# What a bacterial DUF5615 domain asks of a nanobody

The most distinctive residue at this site is an arginine. It sits on a strand of the target beside an isoleucine and an alanine, a full positive charge on a surface that is otherwise largely greasy. Any binder that settles here has to satisfy the oily patch and also live with that charge.

The target is a DUF5615 domain-containing protein from bacteria, and the binder is a nanobody. Structures and binding outcomes alike are calculated here; none has been measured.

Target sequence: MTIKFQADNDLNQIIISAVKRRDAAMDFQTAYASGLHGLSDPEVLAIAARDGCILVTHDLKTMPVHFARFLAEQTSSGVILVPQRLSIGEIVDGLSLIWRASSAEKWQNRIAPLPL

Starting nanobody sequence: QVQLVESGGGLVQAGDSLRLSCAASGRNTILLIMAWFRQAPGKEREFVAAIAIFIDRTYYADSVRGRFTISKDNAKNTVNLRMNSLKSEDTAIYYCAASRSFTANIRTWLSNVDYWGQGTQVTVSS

Co-folded model of the target and the binder:
Amino acid sequence: MTIKFQADNDLNQIIISAVKRRDAAMDFQTAYASGLHGLSDPEVLAIAARDGCILVTHDLKTMPVHFARFLAEQTSSGVILVPQRLSIGEIVDGLSLIWRASSAEKWQNRIAPLPL
Amino acid sequence: QVQLVESGGGLVQAGDSLRLSCAASGRNTILLIMAWFRQAPGKEREFVAAIAIFIDRTYYADSVRGRFTISKDNAKNTVNLRMNSLKSEDTAIYYCAASRSFTANIRTWLSNVDYWGQGTQVTVSS
Repeated sequence: MTIKFQADNDLNQIIISAVKRRDAAMDFQTAYASGLHGLSDPEVLAIAARDGCILVTHDLKTMPVHFARFLAEQTSSGVILVPQRLSIGEIVDGLSLIWRASSAEKWQNRIAPLPL
Repeated sequence: QVQLVESGGGLVQAGDSLRLSCAASGRNTILLIMAWFRQAPGKEREFVAAIAIFIDRTYYADSVRGRFTISKDNAKNTVNLRMNSLKSEDTAIYYCAASRSFTANIRTWLSNVDYWGQGTQVTVSS
């Protein structure tokens, strides 16, 4: 299965644009297009899971807890944690590598931080 | 790089208690699971206990359940293994292990350890 990404509300839209410039085939949904504004972390996880997307988020503090709780009852397509300190280039390199070098199955029910 | 440093090993008598500690340090130290493995002479390394650090969920091998307790110390970025009612078969080198990723299936995680410590010897005499 081809990897799809879902941007959380706080992810800089420049990252999405840069990823798509690197490879136009990369499917990366914006938070706006997916209707995520105002939603809680559990609701965001549910939408990403419904759409078969790896959720990409800056929420290193609370998302891991919500993810663990979500997995008690539901399946996730995965979560990538992005530390705020990373440059846009580092983030784009990491996401591009995940897309090229891994599979959607590898990320099922998995949460991990960048950089790889 | 992440460094894991074990401490607290030693020689004890059967029935005694011992506490091992593992300190994690290094650049990019986002660790989601920490664990203890052990290896007795002539045997393969085996799982002992693990903790999903962010939720305090613990996991134990059947051979140590009820005798060993894994816990974390948030103030010191350490994970501890309290070993009670020690038996001669607990004699082994104990290794700290850690992963930067988490999955709900602990068996899947146990095959994907990212970092290992150097080990600390625990010897339990009769």

Residues are numbered sequentially along each chain, so these are not standard antibody numbers. The arginine is the target's R110, followed by I111, A112 and P113. Close by are the helix residues P64, V65, F67, A68 and L71.

In the starting model, the nanobody's CDR3 does much of the work. F102 packs against the target's F67 and I111 and pairs backbone to backbone with I111. S101 hydrogen-bonds to R110 and touches A112, while R100 hydrogen-bonds to the backbone of P113 and P115. From CDR2, F54 and I55 cover V65 and A68. From CDR1, N28 meets the target's R85, I30 rests on L60 and P113, and L32 on I111.

## 1. A104→Q

Does a longer, polar side chain help at CDR3 position 104, where the starting alanine only grazes the target's L71 and N109? The A104→Q mutant comes out level with the starting design in silico, so the starting design stays the running best. Q104 does gain packing against L71. Perhaps its polar end gets little in return from a greasy leucine, which would leave the extra contact worth little.

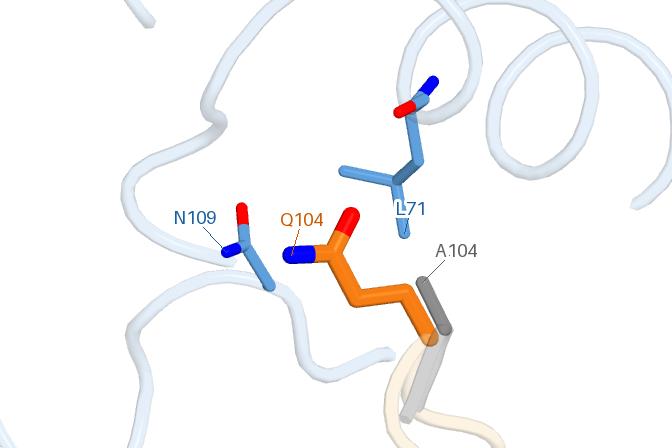
Close-up of A104→Q near the target's L71 and N109, with the old side chain in gray, the new one in orange and the target's residues in blue. Only one of the repeated predictions is pictured each time, with dashes for its possible hydrogen bonds; the discussion ignores those that don't recur across predictions.

## 2. F54→V/I55→F/T103→Y

Can the greasy side chains of CDR2 be reshuffled, valine for F54 and phenylalanine for I55, while T103 in CDR3 becomes tyrosine? The calculation disfavors this triple mutant, and the running best is unchanged. Before the change, F54 packs on the target's P64, V65 and A68, I55 on V65 and A68, and T103 on R110. The mutant's model is too uncertain to say which of these contacts survive. All three positions stay hydrophobic or gain an aromatic ring, so greasiness alone does not seem to be enough, but the blame cannot be divided among them.

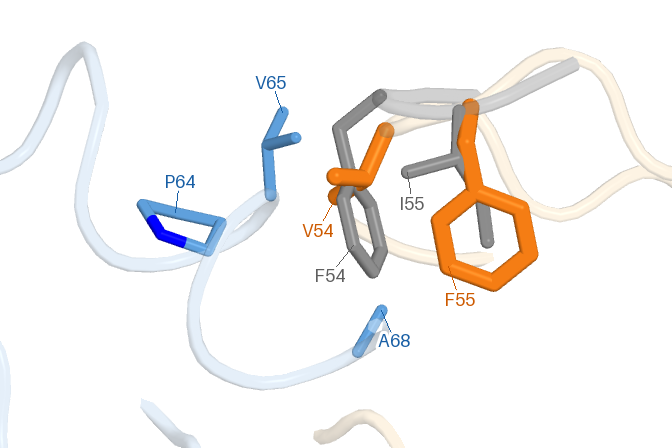
Close-up of F54→V and I55→F beside the target's P64, V65 and A68.

## 3. S101→R

What happens if S101, the small CDR3 residue that hydrogen-bonds to the target's R110 and touches A112, becomes an arginine? The S101→R mutant underperforms badly in silico, and the starting design remains the running best. No reliable pose emerges, so the new contacts are unknown. A likely reason is that the mutation brings a large, positively charged side chain to a spot already facing a positive one.

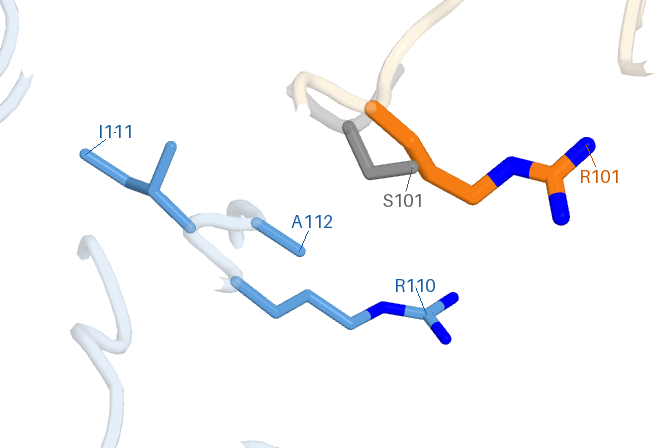
Close-up of S101→R with the target's R110, I111 and A112.

## 4. I55→A/S101→Y/F102→R

Could the interface tolerate a trimmed I55, a bulky tyrosine at 101 and an arginine in place of F102? This mutant is strongly disfavored by the calculation and is not carried forward. In the running best, I55 packs on the target's V65 and A68, S101 meets R110 and A112, and F102 packs on F67 and I111. Once again the model gives no trustworthy picture of what replaces them. Putting a charge where an aromatic ring met greasy residues is a plausible source of trouble, though the three mutations are not separated here.

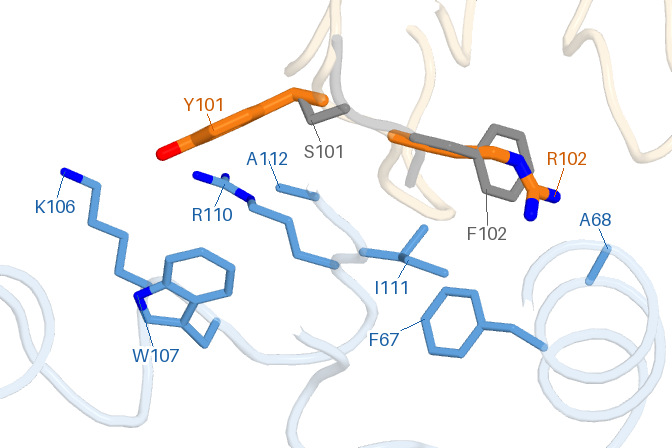
Close-up of S101→Y and F102→R among the target's F67, A68, K106, W107, R110, I111 and A112.

## 5. N28→S/L32→A/R100→M

Do two smaller CDR1 side chains, serine at 28 and alanine at 32, work alongside an uncharged methionine at 100? In silico the triple mutant underperforms the running best, which stays as it was. The starting N28 hydrogen-bonds to the target's R85, L32 packs on I111, and R100 reaches the backbone of P113 and P115. The mutant's pose is not dependable enough to trace each loss. Methionine cannot offer the side-chain hydrogen bonds that arginine makes, which may contribute, but the smaller CDR1 residues could matter too.

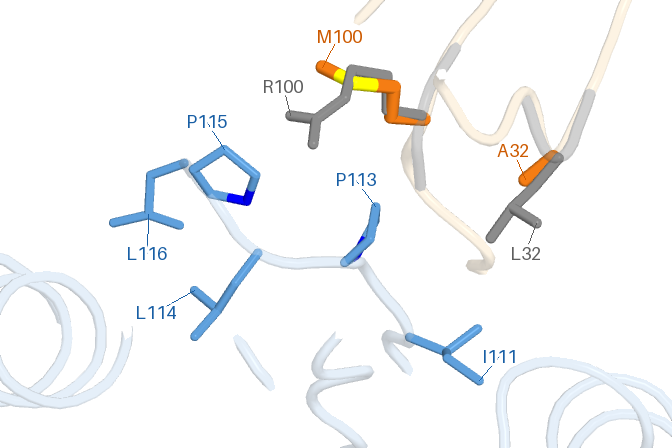
Close-up of L32→A and R100→M, laid onto the earlier design's pose, with the target's I111, P113, L114, P115 and L116.

## 6. N112→D

What does a negative charge do at CDR3 position 112, where the asparagine makes no steady contact with the target? The N112→D mutant is favored by the calculation and becomes the running best. D112 now forms a salt bridge with the target's R110. Opposite charges attract, so the gain probably comes from giving that arginine a partner. The change in sequence is small, since asparagine and aspartate are close in size and differ mainly in charge.

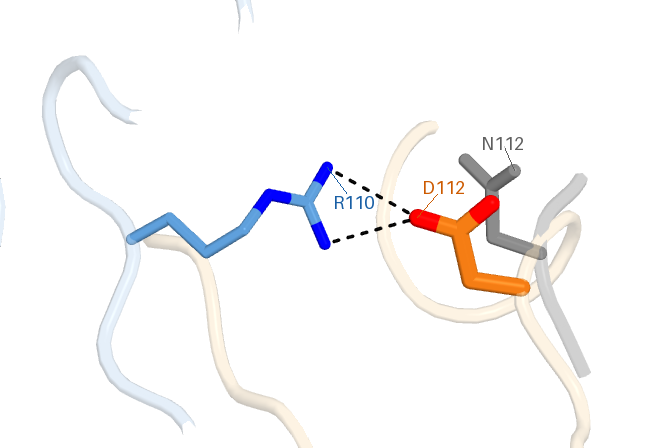
Close-up of N112→D and the target's R110.

## 7. N28→G

With D112 in place, how much does the side chain of N28 matter? By calculation, removing it with N28→G makes no real difference, and the running best keeps its asparagine. N28 had touched the target's R85 through both its backbone and its side chain. G28 retains the backbone hydrogen bond but loses the side chain's bond and packing, and F54 also loses its contact with V65. The surviving backbone bond may be the part that counts most here.

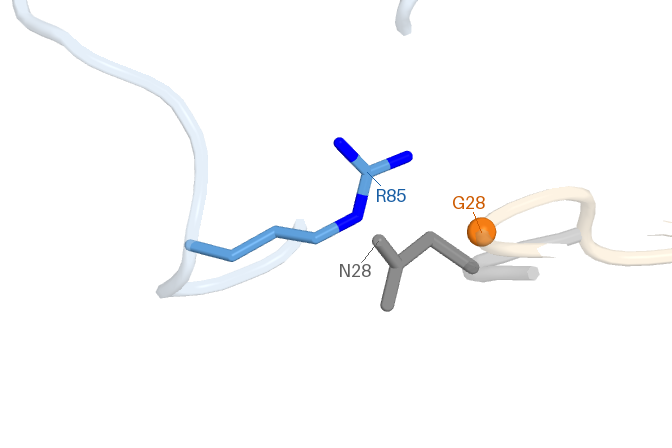
Close-up of N28→G and the target's R85.

## 8. N28→G/I30→T/S101→D

Can the glycine at 28 be combined with a more polar threonine at 30 and an aspartate at 101? This mutant falls far behind the running best in silico and is set aside. I30 had packed on the target's L60 and P113, and S101 had met R110 and A112; the model no longer places any of these residues with confidence. Since N28→G was neutral alone, the harm probably involves I30→T, S101→D or the combination. This trial cannot say which.

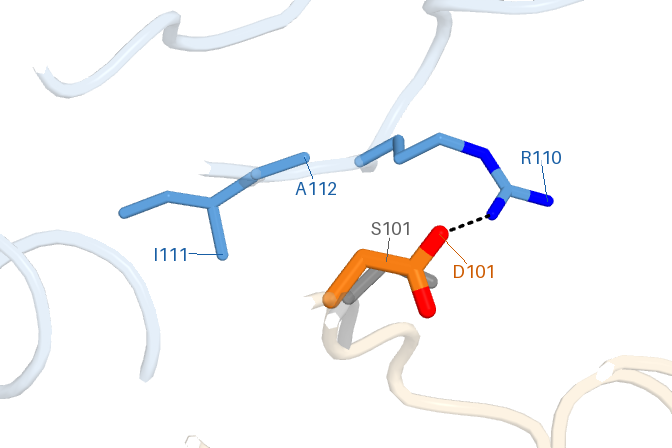
Close-up of S101→D with the target's R110, I111 and A112.

## 9. R100→I

Is the arginine at CDR3 position 100 replaceable by a greasy isoleucine, given that it packs on the target's P113? The R100→I mutant is heavily disfavored by the calculation, and R100 stays in the running best. Besides that packing, R100 hydrogen-bonds to the backbone of P113 and P115. Isoleucine's side chain cannot hydrogen-bond at all, which is the likeliest reason for the drop, although the mutant's own pose is unclear.

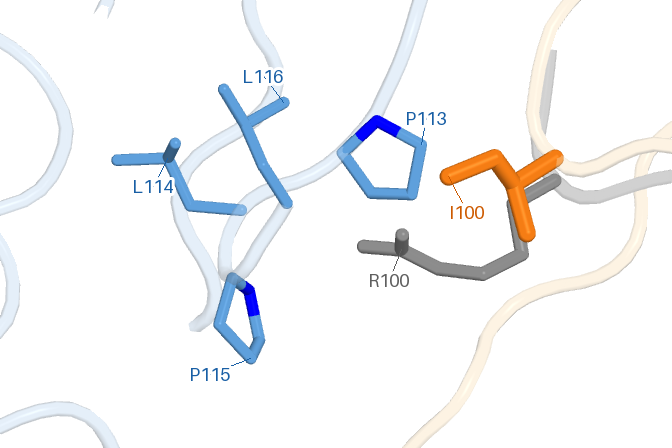
Close-up of R100→I with the target's P113, L114, P115 and L116.

## 10. S101→D

Does S101→D, tried alone, pair with the target's R110 as D112 does? It underperforms the running best by a wide margin in silico, so the serine is kept. On charge alone this looks attractive, and the contacts do not explain the failure because no firm pose is predicted. Aspartate, like the arginine and tyrosine tried earlier, is larger than serine, so tight space beside A112 is one possible explanation. This single mutation is damaging enough that it could account for much of the earlier triple mutant's loss.

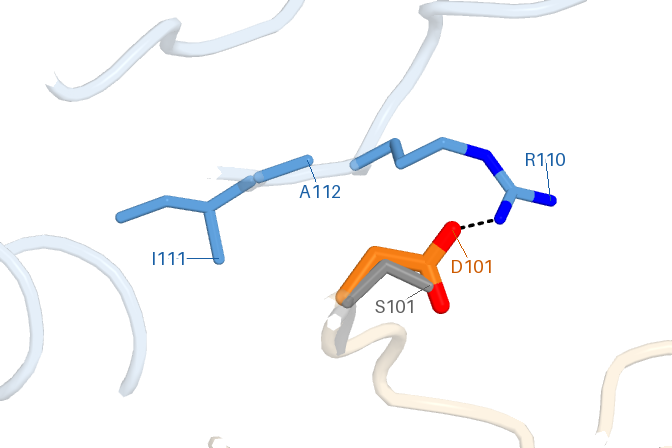
Close-up of S101→D as a single mutation, with the target's R110, I111 and A112.

## 11. L32→V/R100→Q

Would a polar but uncharged glutamine do the job of R100, with L32 shortened to valine? The calculation disfavors this double mutant, and the running best carries on unchanged. Here the pose is clear. Q100 still packs on the target's P113 but loses the hydrogen bonds to the backbone of P113 and P115, while V32 hardly reaches I111. F54 and F102 also give up contacts, with A68 and F67 respectively. The lost hydrogen bonds are a reasonable suspect, but the shorter residue at 32 may share the cost.

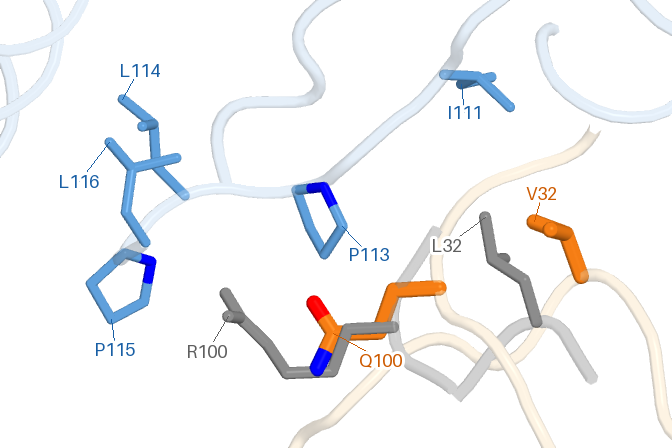
Close-up of L32→V and R100→Q with the target's I111, P113, L114, P115 and L116.

## 12. F102→Y/A104→P

What if F102 gains a hydroxyl as tyrosine while A104 becomes a proline? The pair outperforms the running best in silico and replaces it. Y102 keeps the packing on the target's F67 and I111 and the backbone pairing with I111. P104 packs on L71, which the alanine only grazed, although I55 loses its contact with A68. A nonpolar proline suits a greasy leucine, which may help, but the two mutations came together and neither can claim the gain.

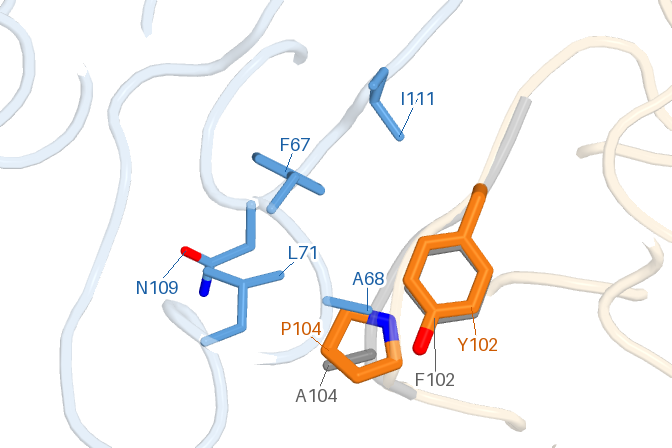
Close-up of F102→Y and A104→P among the target's F67, A68, L71, N109 and I111.

## 13. N28→W/L32→V/R100→L

Can a large tryptophan at 28 make up for a shorter residue at 32 and a leucine at 100? This triple mutant is far worse by calculation, and none of it is kept. The running best holds the target's R85 through N28, I111 through L32, and P113 and P115 through R100. No dependable pose shows what becomes of them. Leucine, like isoleucine, lacks a side chain able to hydrogen-bond, which fits the result, but the tryptophan and valine may also do harm.

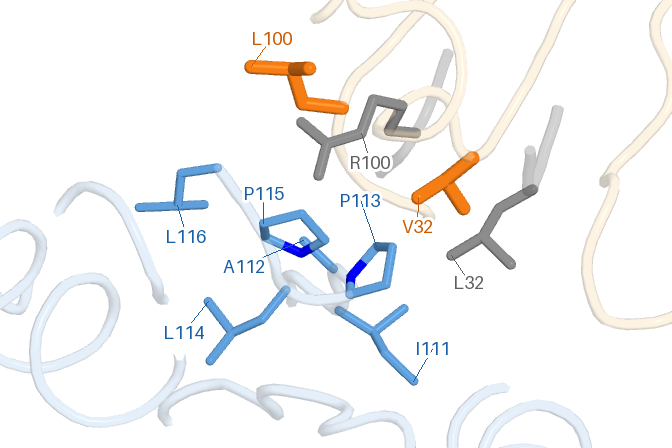
Close-up of L32→V and R100→L with the target's I111, A112, P113, L114, P115 and L116.

## 14. T108→R

Is there room for a positive charge at CDR3 position 108, where the threonine makes no steady contact and the target's R110 is nearby? The T108→R mutant is favored in silico and becomes the running best. R108 hydrogen-bonds to the backbone of the target's K106 and Q108. It also sits near R110, a like charge that should repel it, and L32 loses its packing on I111. The new hydrogen bonds presumably outweigh those costs.

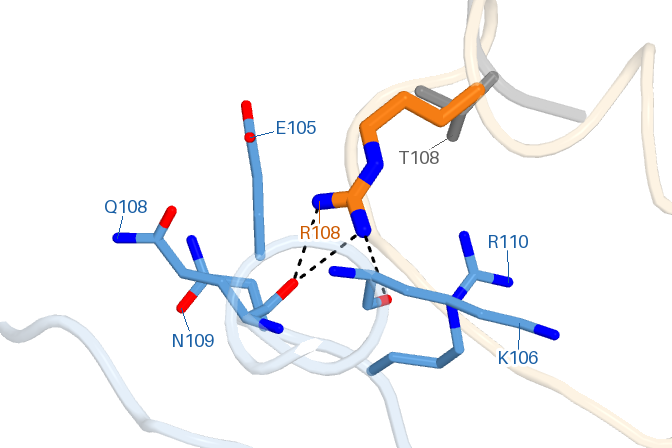
Close-up of T108→R with the target's E105, K106, Q108, N109 and R110.

## 15. A52→P

Does a proline at CDR2 position 52, away from the target, change anything? The A52→P mutant is on a par with the running best in silico, and the alanine stays. Neither residue makes a steady contact with the target. Elsewhere L32 regains its packing on I111 while F54 loses A68, a trade that fits a neutral result.

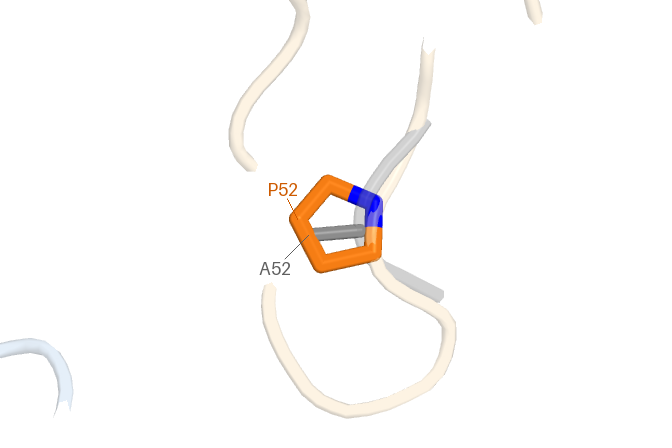
Close-up of A52→P, with no target residue near enough to be drawn.

## 16. L31→I/Y102→W/R107→E

How does a still larger aromatic at 102 fare, together with isoleucine at 31 and a reversed charge at 107? The calculation favors this triple mutant, which becomes the running best. W102 keeps the tyrosine's contacts with the target's F67, A68 and I111, including the backbone pairing, and adds L71. P104 also gains packing on N109. Tryptophan's larger aromatic surface suits this greasy patch and may explain the improvement. Positions 31 and 107 touch nothing steadily before or after, but their contribution has not been isolated.

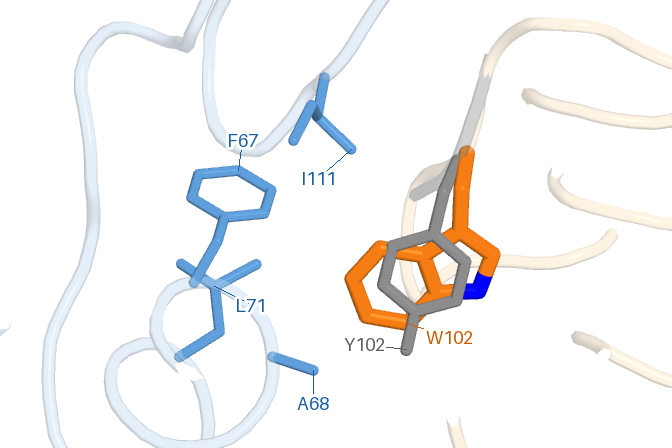
Close-up of Y102→W with the target's F67, A68, L71 and I111.

## 17. F54→Y

Does the hydroxyl of a tyrosine help at CDR2 position 54? The F54→Y mutant underperforms the running best in silico, and the phenylalanine remains. Y54 still packs on the target's P64 but loses V65 and A68. S101 gains packing on R110, while P104 lets go of N109. The added polar group is probably a poor match for V65 and A68, both of them nonpolar.

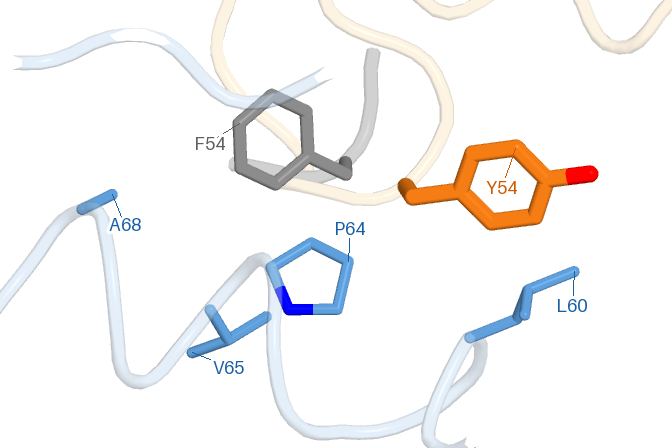
Close-up of F54→Y with the target's L60, P64, V65 and A68.

## The best design, and what this target wants

The overall best is the mutant from trial 16, which carries L31→I, F102→W, A104→P, R107→E, T108→R and N112→D relative to the start. It is predicted to be far better than the starting design, with a confident modelled interface.

Final nanobody sequence: QVQLVESGGGLVQAGDSLRLSCAASGRNTIILIMAWFRQAPGKEREFVAAIAIFIDRTYYADSVRGRFTISKDNAKNTVNLRMNSLKSEDTAIYYCAASRSWTPNIERWLSDVDYWGQGTQVTVSS

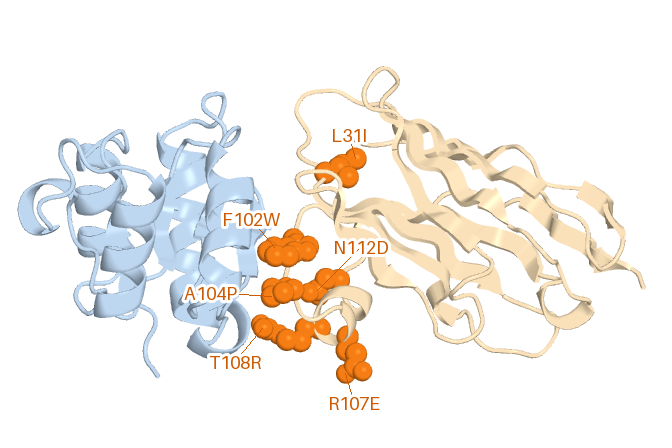
The whole final complex, with the target in pale blue, the nanobody in pale orange and the side chains that differ from the start as orange spheres.

The predictions favor a broad aromatic at 102, lying over the target's F67, A68, L71 and I111 while its backbone pairs with I111. Tryptophan is the best version found, though it arrived with other mutations. Beside it, proline at 104 adds nonpolar contact with L71, whereas glutamine there brought no gain. In CDR2, phenylalanine at 54 is preferred to tyrosine against V65 and A68. I55 covers the same two residues, but it was only ever changed in groups, so its needs are less certain.

The polar positions are more exacting. At 100, the predictions favor arginine, which can hydrogen-bond to the target's backbone near P113 and P115; isoleucine alone is very costly, and no mutant with another residue there did well. At 101 they favor a small serine, with arginine and aspartate each strongly disfavored alone. For R110, the better place for a negative charge is 112, where aspartate forms a salt bridge. Arginine at 108 is also favored, despite its closeness to R110, probably because it bonds to the backbone of K106 and Q108.

CDR1 is less clear. The side chain at 28 seems dispensable as long as the backbone bond to R85 remains. I30 packs on L60 and P113, but its one replacement came alongside a harmful mutation. L32 was never tested alone, and the final model no longer shows it packing on I111.

What the predictions advise against is bulk or charge at 101, a greasy replacement for R100, and added polarity at 54. Charge works here only where it finds a partner, and that depends on position as much as on sign.